Designing a nanobody against a charged helical face of an archaeal HTH arsR-type domain

The target is an HTH arsR-type domain-containing protein from Archaea, belonging to a fold best known for binding DNA. The chosen site is awkward for a binder. Lysines crowd its helices, acidic residues sit among them, and only small greasy patches lie between. A binder has to bury those patches while placing each of its own charges beside an opposite one. The candidate here is a nanobody, a single antibody domain that makes contact through three loops (CDR1, CDR2 and CDR3) and, in this case, through part of its framework too. Structures and outcomes alike are computed; no affinity was measured, and whether any of these designs really binds is unknown.

Target sequence: MRNDMGMSLGKADKIILKLLTMSERALSTYEIAKKLNLSWATANVHCYKLMSLGAISGRNEEVKIGMRRIVWTLTDAEMQKEKEDVSL

Starting nanobody sequence: QVQLQESGGGLVQPGGSLRLSCIASGRELSKMDVGWFRQVPGKERTFVSGISRRSGSTYYVNSVKGRFTISRDRAKNTVYLQMNSLKPEDTAVYYCAAKDFSTGKMYWGQGTQVTVSS

A model of the two together, with the target as the first chain:
């Protein structure tokens, strides 16, 4: 699928994708914010934008009884794009 | 089997410069995404800068943009972080990390200390 949605990836979007690319596990919005020195609100807006574009997906994770958070990973489609770049 | 070794850290005064190097063995760095992370004792590692393996696109967190430059030398299998206009808040252990997409593994160096103090 070509990117014809009219939305361009900004710098915060790209750096979140890069961080997730360089992670061995899903990261919560809080962890993304901390690792990139962004506010939680900024990280949250960009994660949901990236999800709407199909680049990342979120799942709920329980960290203790009654406390849940969303953790983010690259989608299979986005990961496949990264893998295809390797074989040239 | 991939090993990364950082060097170039040290003590420097505010406003000074350092260049960190990350030399890889066991695999070409041009086939891995490479990033620099830093860690202050008692806190989590934070991302600083990265370079994509094929496009060479560079990434910087806002706090270092305009002051730090990531680059690579494919012939020497080395990635650099040029750090200019250093501030006390840049004091940390700096780690080189590489992601090998063929295996999904991340590799980390041992870290090099950067101390910015008057």
């Amino acid at each position: 699928m070509r990117n014809d949605m009219g939305m361009s990836l900004g710098k915060a979007d790209k750096i979140i994708l890069k961080l997730l690319t360089m992670s061995e596990r899903a990261l919560s919005t809080y962890e993304i914010a901390k690792k990139l020195n962004l506010s939680w609100a900024t990280a949250n807006v960009h994660c949901y934008k990236l999800m709407s574009l199909g680049a990342i997906s979120g799942r709920n994770e329980e960290v203790k009884i009654g406390m849940r958070r969303i953790v983010w990973t690259l989608t299979d489609a986005e990961m496949q794009k990264e893998k295809e770049d390797v074989s040239l | 089997q991939v090993q990364l070794q950082e060097s170039g850290g040290g003590l420097v005064q505010p406003g000074g410069s350092l260049r960190l190097s990350c030399i890889a063995s066991g695999r070409e760095l041009s086939k891995m995404d490479v990033g620099w992370f830093r860690q202050v004792p008692g806190k989590e590692r934070t991302f600083v800068s990265g370079i994509s393996r094929r496009s060479g696109s560079t990434y910087y967190v806002n706090s270092v943009k305009g002051r730090f430059t990531i680059s690579r030398d494919r012939a020497k299998n080395t990635v650099y972080l040029q750090m200019n206009s250093l501030k006390p808040e840049d004091t940390a252990v700096y780690y080189c990390a590489a992601k090998d997409f063929s295996t999904g593994k991340m590799y980390w160096g041992q870290g090099t200390q950067v101390t910015v103090s008057s």

Both chains are numbered sequentially from their first residue. In the starting model, the binder's framework covers one side of the site: Phe37 packs on the target's Met22, Phe47 on its Ile15, Lys18 and Leu36, and Glu44 forms a salt bridge with its Lys35. The loops cover the rest. Asp33 in CDR1 pairs with the target's Lys18, CDR2 runs along the target's Glu82, Asp85 and Val86, and Phe101 in CDR3 lies on Thr21, Met79 and Glu82. This design is the first baseline.

The Lys105Glu form of the binder is predicted to grip the target much less tightly. Lys105 sits in CDR3, where it only grazes the target's Glu24, and with glutamate there the model finds no reliable placement. A likely reason is charge: the mutation sets a second negative group near Glu24. The original contact is so slight, though, that it hardly accounts for the size of the drop. The baseline stays as it was.

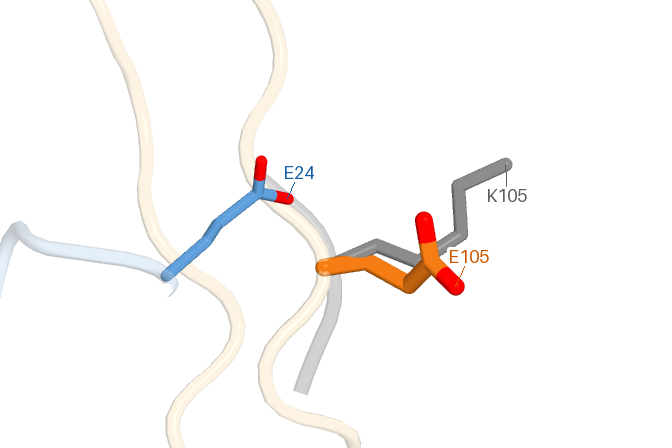
Close-up of Lys105Glu near the target's Glu24, with the old side chain in gray, the new one in orange and the target in blue. Dashes in these pictures mark polar contacts in a single prediction; the description keeps to bonds found in a majority of the models.

For the Arg53Lys variant, the predicted binding affinity improves. In CDR2, Arg53 forms a salt bridge with the target's Glu82, hydrogen-bonds to that residue's backbone and packs on Val86. Lys53 instead hydrogen-bonds to the backbone of the target's Lys83 and packs against it, while the binder's Ser55 gains a hydrogen bond to Asp85. Giving up a salt bridge isn't an obvious way to improve, but the new bond from Ser55 may help to pay for it. This mutant becomes the baseline.

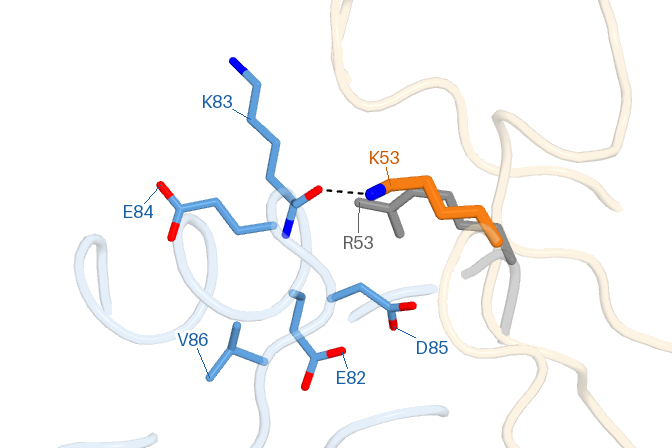
Close-up of Arg53Lys beside the target's Glu82, Lys83, Glu84, Asp85 and Val86.

Following Gly35Asp/Arg54Ile/Tyr59His, the complex with the target is predicted to be far less stable. Gly35 in CDR1 lightly touches the target's Met22. In CDR2, Arg54 packs on Asp85 and bonds to it through its backbone, and Tyr59 packs on Lys14 and Lys18. None of the three replacements settles into a dependable pose. Histidine is smaller than tyrosine and may cover the two lysines less well, but the mutations came together and the blame can't be divided. The baseline is unchanged.

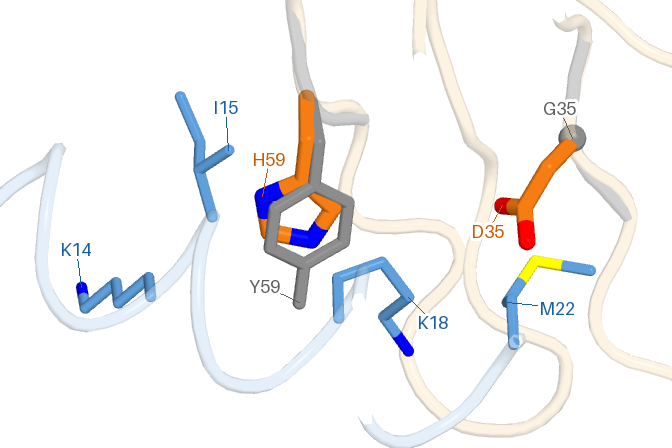
Close-up of Tyr59His and Gly35Asp, modelled onto the baseline's pose, with the target's Lys14, Ile15, Lys18 and Met22.

Lys53Ala/Phe101Gly is worth a look, because it is predicted to impair binding to the target severely. Lys53 loses its bond to the backbone of the target's Lys83, and Ala53 merely packs on Val86. Phe101 had covered Thr21, Met79, Glu82 and Lys83; Gly101 just brushes Lys83 and Val86. The hydrogen bond from the binder's Ser52 to Lys18 disappears as well. Cutting two side chains back this far probably leaves too little surface in contact, though the pair doesn't show which cut matters more. The baseline stands.

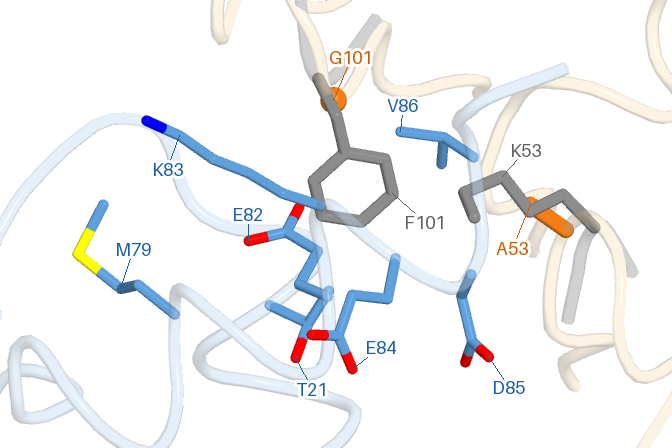
Close-up of Phe101Gly and Lys53Ala with the target's Thr21, Met79, Glu82, Lys83, Glu84, Asp85 and Val86.

Let's talk about Gly35Ala/Tyr59Arg/Ala97Leu. It is predicted to hurt binding to the target badly. Gly35 and Ala97, the latter in CDR3, each make light contact with the target's Met22, while Tyr59 packs on Lys14 and Lys18. The model can't place any of the new side chains with confidence. Arginine at 59 probably suits this spot poorly, since it brings a positive charge up to two lysines, but the other two mutations may contribute. The baseline holds.

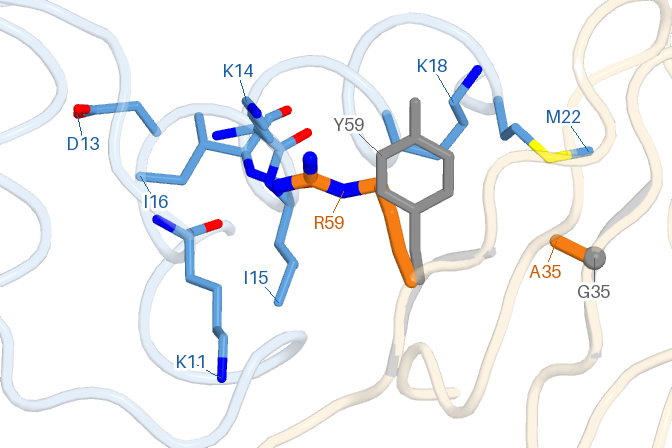
Close-up of Tyr59Arg and Gly35Ala, modelled onto the baseline's pose, with the target's Lys11, Asp13, Lys14, Ile15, Ile16, Lys18 and Met22.

Flag on Ser52Asn/Lys99Glu: possible affinity loss, and a large one by prediction. Ser52 in CDR2 hydrogen-bonds to the target's Lys18, and the side chain of Lys99 in CDR3 bonds to the backbone of Thr21. Neither contact can be relied on in the mutant. Reversing the charge at 99 may cost the bond to Thr21, but asparagine arrived at the same time, so its own effect stays hidden. The baseline is kept.

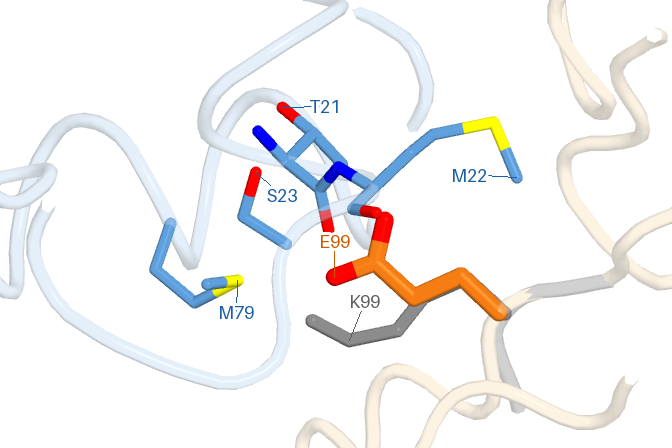
Close-up of Lys99Glu, modelled onto the baseline's pose, with the target's Thr21, Met22, Ser23 and Met79.

The Phe101Asp form of the binder is predicted to grip the target much less tightly. Here the mutation stands alone. Phe101 packs on the target's Thr21, Met79, Glu82 and Lys83, and Asp101 keeps no lasting contact with any of them. Phe37 picks up Leu19, but Ser52 loses its bond to Lys18 and Lys53 loses its contacts with Lys83. A small, charged side chain is a poor stand-in for a broad greasy ring, which probably explains much of the damage. The baseline remains in place.

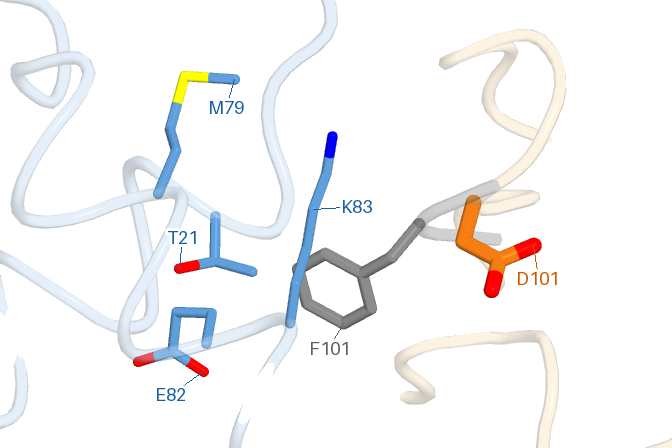
Close-up of Phe101Asp with the target's Thr21, Met79, Glu82 and Lys83.

For the Ser52Thr/Lys53Arg/Ser55Asp variant, the predicted binding affinity declines sharply. Thr52 keeps the hydrogen bond to the target's Lys18, and Arg53 restores the salt bridge with Glu82 along with a bond to its backbone. The visible loss is at 55, where serine bonds to Asp85 through both backbone and side chain and aspartate makes no lasting contact. Two aspartates facing each other should repel, so Ser55Asp is a plausible culprit, though not an isolated one. The baseline carries on.

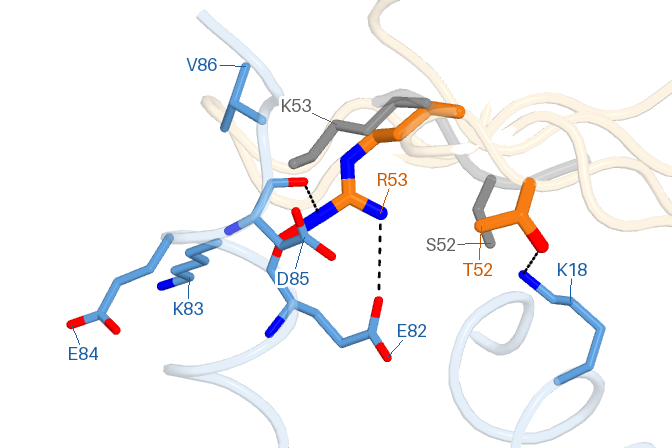
Close-up of Lys53Arg and Ser52Thr with the target's Lys18, Glu82, Lys83, Glu84, Asp85 and Val86.

Following Gly35Leu, the complex with the target is predicted to be less stable, by a clear but not drastic margin. Leu35 does pack on the target's Met22, where glycine only skims it. Asp33 now packs on Lys18, Phe37 on Leu19 and Lys53 on Asp85. In exchange, Lys53 loses its contacts with Lys83, and Ser55 loses its side-chain bond to Asp85. The added bulk perhaps buys greasy contact at the expense of polar contacts elsewhere. The baseline doesn't move.

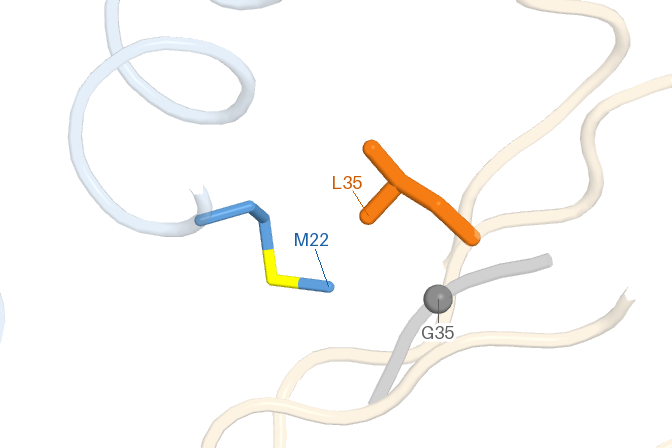
Close-up of Gly35Leu with the target's Met22.

Val34Tyr/Ser55Tyr/Gly56His is worth a look, because it is predicted to impair binding to the target heavily. Val34 in CDR1 lightly touches the target's Met22. Ser55 holds Asp85 with two kinds of hydrogen bond, and neighboring Gly56 lies close to the same aspartate. All three new side chains lack a trustworthy position. Tyrosine is far larger than serine and may crowd the area around Asp85, but nothing separates the three mutations. The baseline survives.

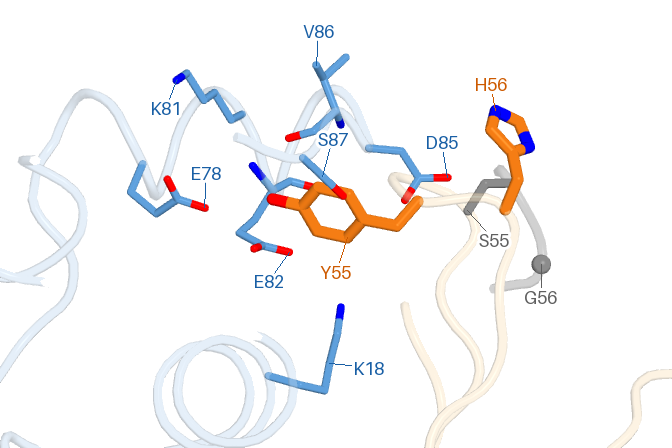
Close-up of Ser55Tyr and Gly56His, modelled onto the baseline's pose, with the target's Lys18, Glu78, Lys81, Glu82, Asp85, Val86 and Ser87.

Let's talk about Asp33Trp/Ala97Leu. It is predicted to hurt binding to the target a great deal. Asp33 forms a salt bridge with the target's Lys18, despite sitting uncomfortably close to the like-charged Glu82, and Ala97 skims Met22. Neither replacement finds a reliable pose. Tryptophan carries no charge, so it can't rebuild the salt bridge, which is a likely part of the loss. Leucine at 97 remains a second suspect. The baseline is retained.

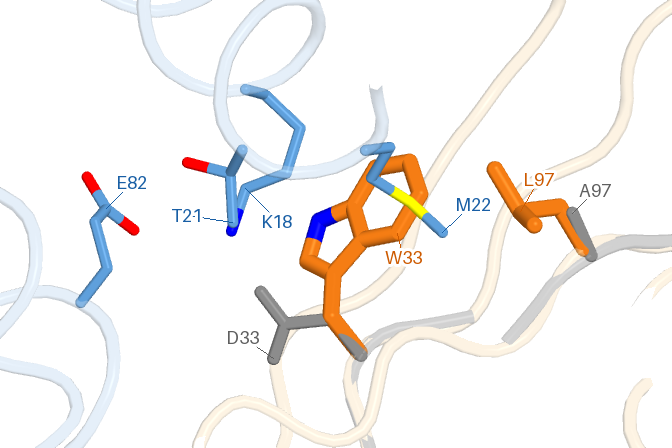
Close-up of Asp33Trp and Ala97Leu, modelled onto the baseline's pose, with the target's Lys18, Thr21, Met22 and Glu82.

Flag on Gly56Ser/Phe101Asn/Met106Phe: possible affinity loss, again predicted to be large. Ser56 finds no lasting partner, and Asn101 packs only on the target's Glu82. Phe106, in CDR3, covers Met22, Ser23 and Glu24, slightly more than methionine does. Asp33 also gains Thr21, Phe47 gains Leu19, and the backbone of Ile51 bonds to Lys18, but the side-chain bonds from Ser52 to Lys18 and Ser55 to Asp85 vanish. Asparagine's smaller, polar side chain probably can't replace the ring at 101, although the mutations aren't separated. The baseline stays.

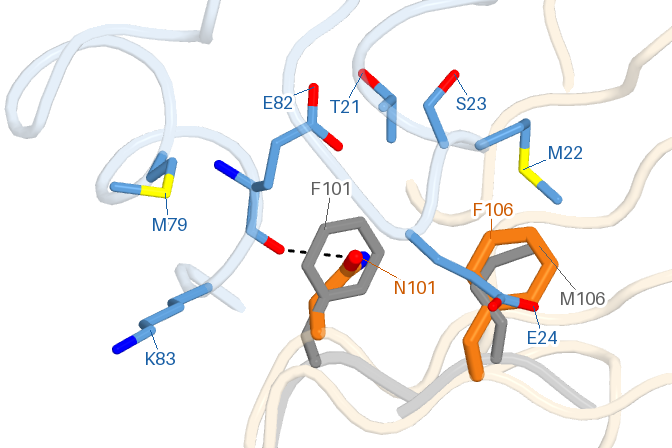
Close-up of Met106Phe and Phe101Asn with the target's Thr21, Met22, Ser23, Glu24, Met79, Glu82 and Lys83.

The Asp33Asn/Phe101Leu form of the binder is predicted to grip the target far less tightly. Asp33 supplies the salt bridge to the target's Lys18, and Phe101 the packing on Thr21, Met79, Glu82 and Lys83. With both changed, neither residue can be placed dependably. Asparagine is close to aspartate in size but neutral, so losing the charge opposite Lys18 may matter; leucine's share is unknown. The baseline is untouched.

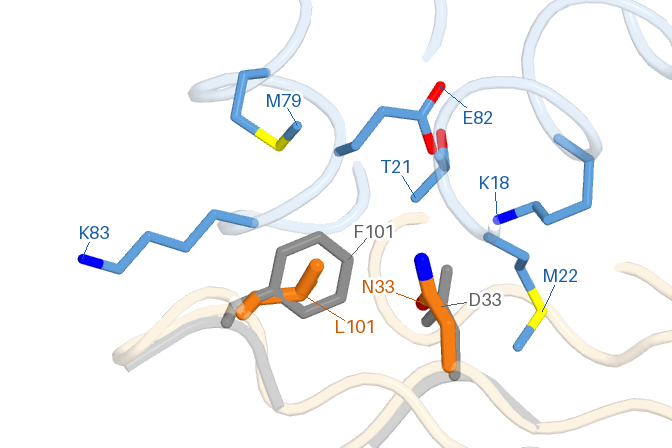
Close-up of Phe101Leu and Asp33Asn, modelled onto the baseline's pose, with the target's Lys18, Thr21, Met22, Met79, Glu82 and Lys83.

For the Arg54Ser/Met106Leu variant, the predicted binding affinity improves. Ser54 keeps both the packing on the target's Asp85 and the backbone hydrogen bond to it. Leu106 packs on Met22 and Glu24 just as methionine did, one greasy side chain replacing another. The one addition is Lys53 packing on Asp85. So small a change in contacts doesn't really explain the gain, and the two mutations can't be credited separately. This mutant is the new baseline.

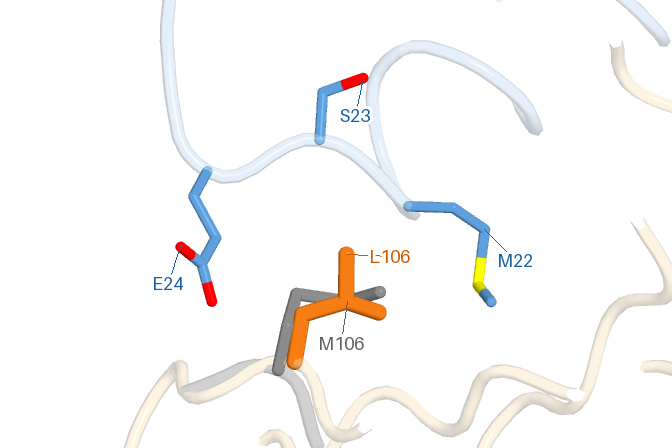
Close-up of Met106Leu with the target's Met22, Ser23 and Glu24.

Following Lys99Arg, the complex with the target is predicted to be less stable, a plain step down. Yet the contacts look richer. Arg99 bonds to the backbone of the target's Ser23 as well as Thr21, and Leu106 now packs on Ser23. Nothing in these contacts accounts for the loss, so it is safest to leave it unexplained. The baseline is unaltered.

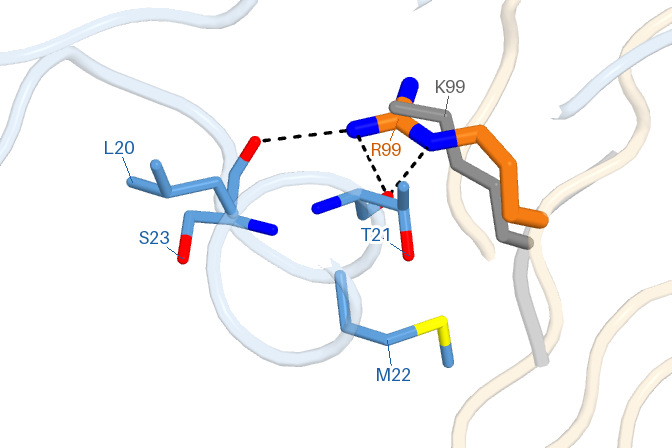
Close-up of Lys99Arg with the target's Leu20, Thr21, Met22 and Ser23.

Val34Asp/Phe101Leu is worth a look, because it is predicted to impair binding to the target, moderately this time. Asp34 grazes the target's Met22 much as valine did. Leu101 still packs on Glu82 and Lys83 but gives up Thr21 and Met79, while Lys99 gains packing on Met22. Leucine is greasy but smaller than phenylalanine, so it probably covers too little here, with the caveat that Val34Asp may share the blame. The baseline persists.

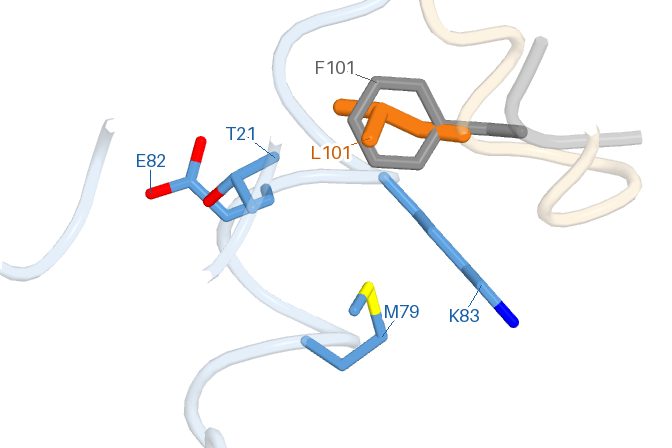
Close-up of Phe101Leu with the target's Thr21, Met79, Glu82 and Lys83.

Let's talk about Ser30Arg/Ser52Asn/Ser57Asn. It is predicted to help binding to the target. Arg30 in CDR1 and Asn57 in CDR2 make no lasting contact, just like the serines they replace. Asn52 keeps the hydrogen bond to the target's Lys18 and adds packing on Asp85, perhaps because it is larger than serine. That makes it the visible change, but not a proven cause, since the three came together. This mutant becomes the baseline.

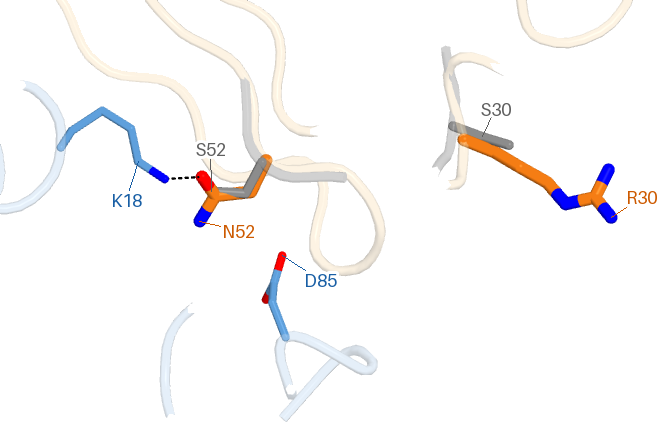
Close-up of Ser52Asn and Ser30Arg with the target's Lys18 and Asp85.

That last mutant is also the best design overall, predicted to bind far better than the starting nanobody, with a confidently modelled interface.

Final nanobody sequence: QVQLQESGGGLVQPGGSLRLSCIASGRELRKMDVGWFRQVPGKERTFVSGINKSSGNTYYVNSVKGRFTISRDRAKNTVYLQMNSLKPEDTAVYYCAAKDFSTGKLYWGQGTQVTVSS

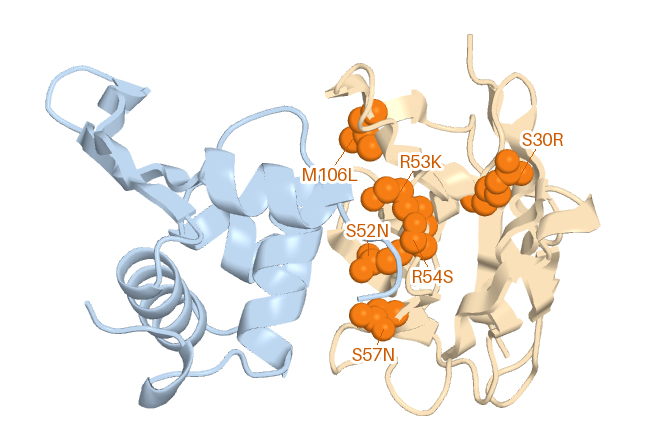
The whole final complex, with the target in pale blue, the binder in pale orange and the side chains that differ from the start as orange spheres.

What does this target want from a binder? Above all, the predictions favor a large aromatic side chain at 101, lying over the target's Thr21, Met79, Glu82 and Lys83. Aspartate alone fails there, and glycine, asparagine and leucine all appear in losing mutants. They also favor tyrosine at 59 against Lys14 and Lys18, and a negative charge at 33 opposite Lys18, though the alternatives at both positions were tried only alongside other mutations.

Near the target's acidic stretch, they favor lysine at 53 over arginine, and a small polar serine at 55 to bond with Asp85. Serine at 54 and asparagine at 52 belong to winning combinations, so they are reasonable choices rather than proven ones. In CDR3, lysine at 99 does better than arginine, and leucine at 106 keeps the greasy contact with Met22. The framework contacts from Phe37, Glu44 and Phe47 persist in the final model, but no mutation tests them.

The predictions advise against glutamate at 105, near the target's Glu24, and against leucine at 35. More tentatively, they warn against aspartate at 55 facing Asp85, arginine at 59 facing the lysines, and leucine at 97. Adding contacts isn't enough by itself: Gly35Leu and Lys99Arg both gain some and are still predicted to bind less well.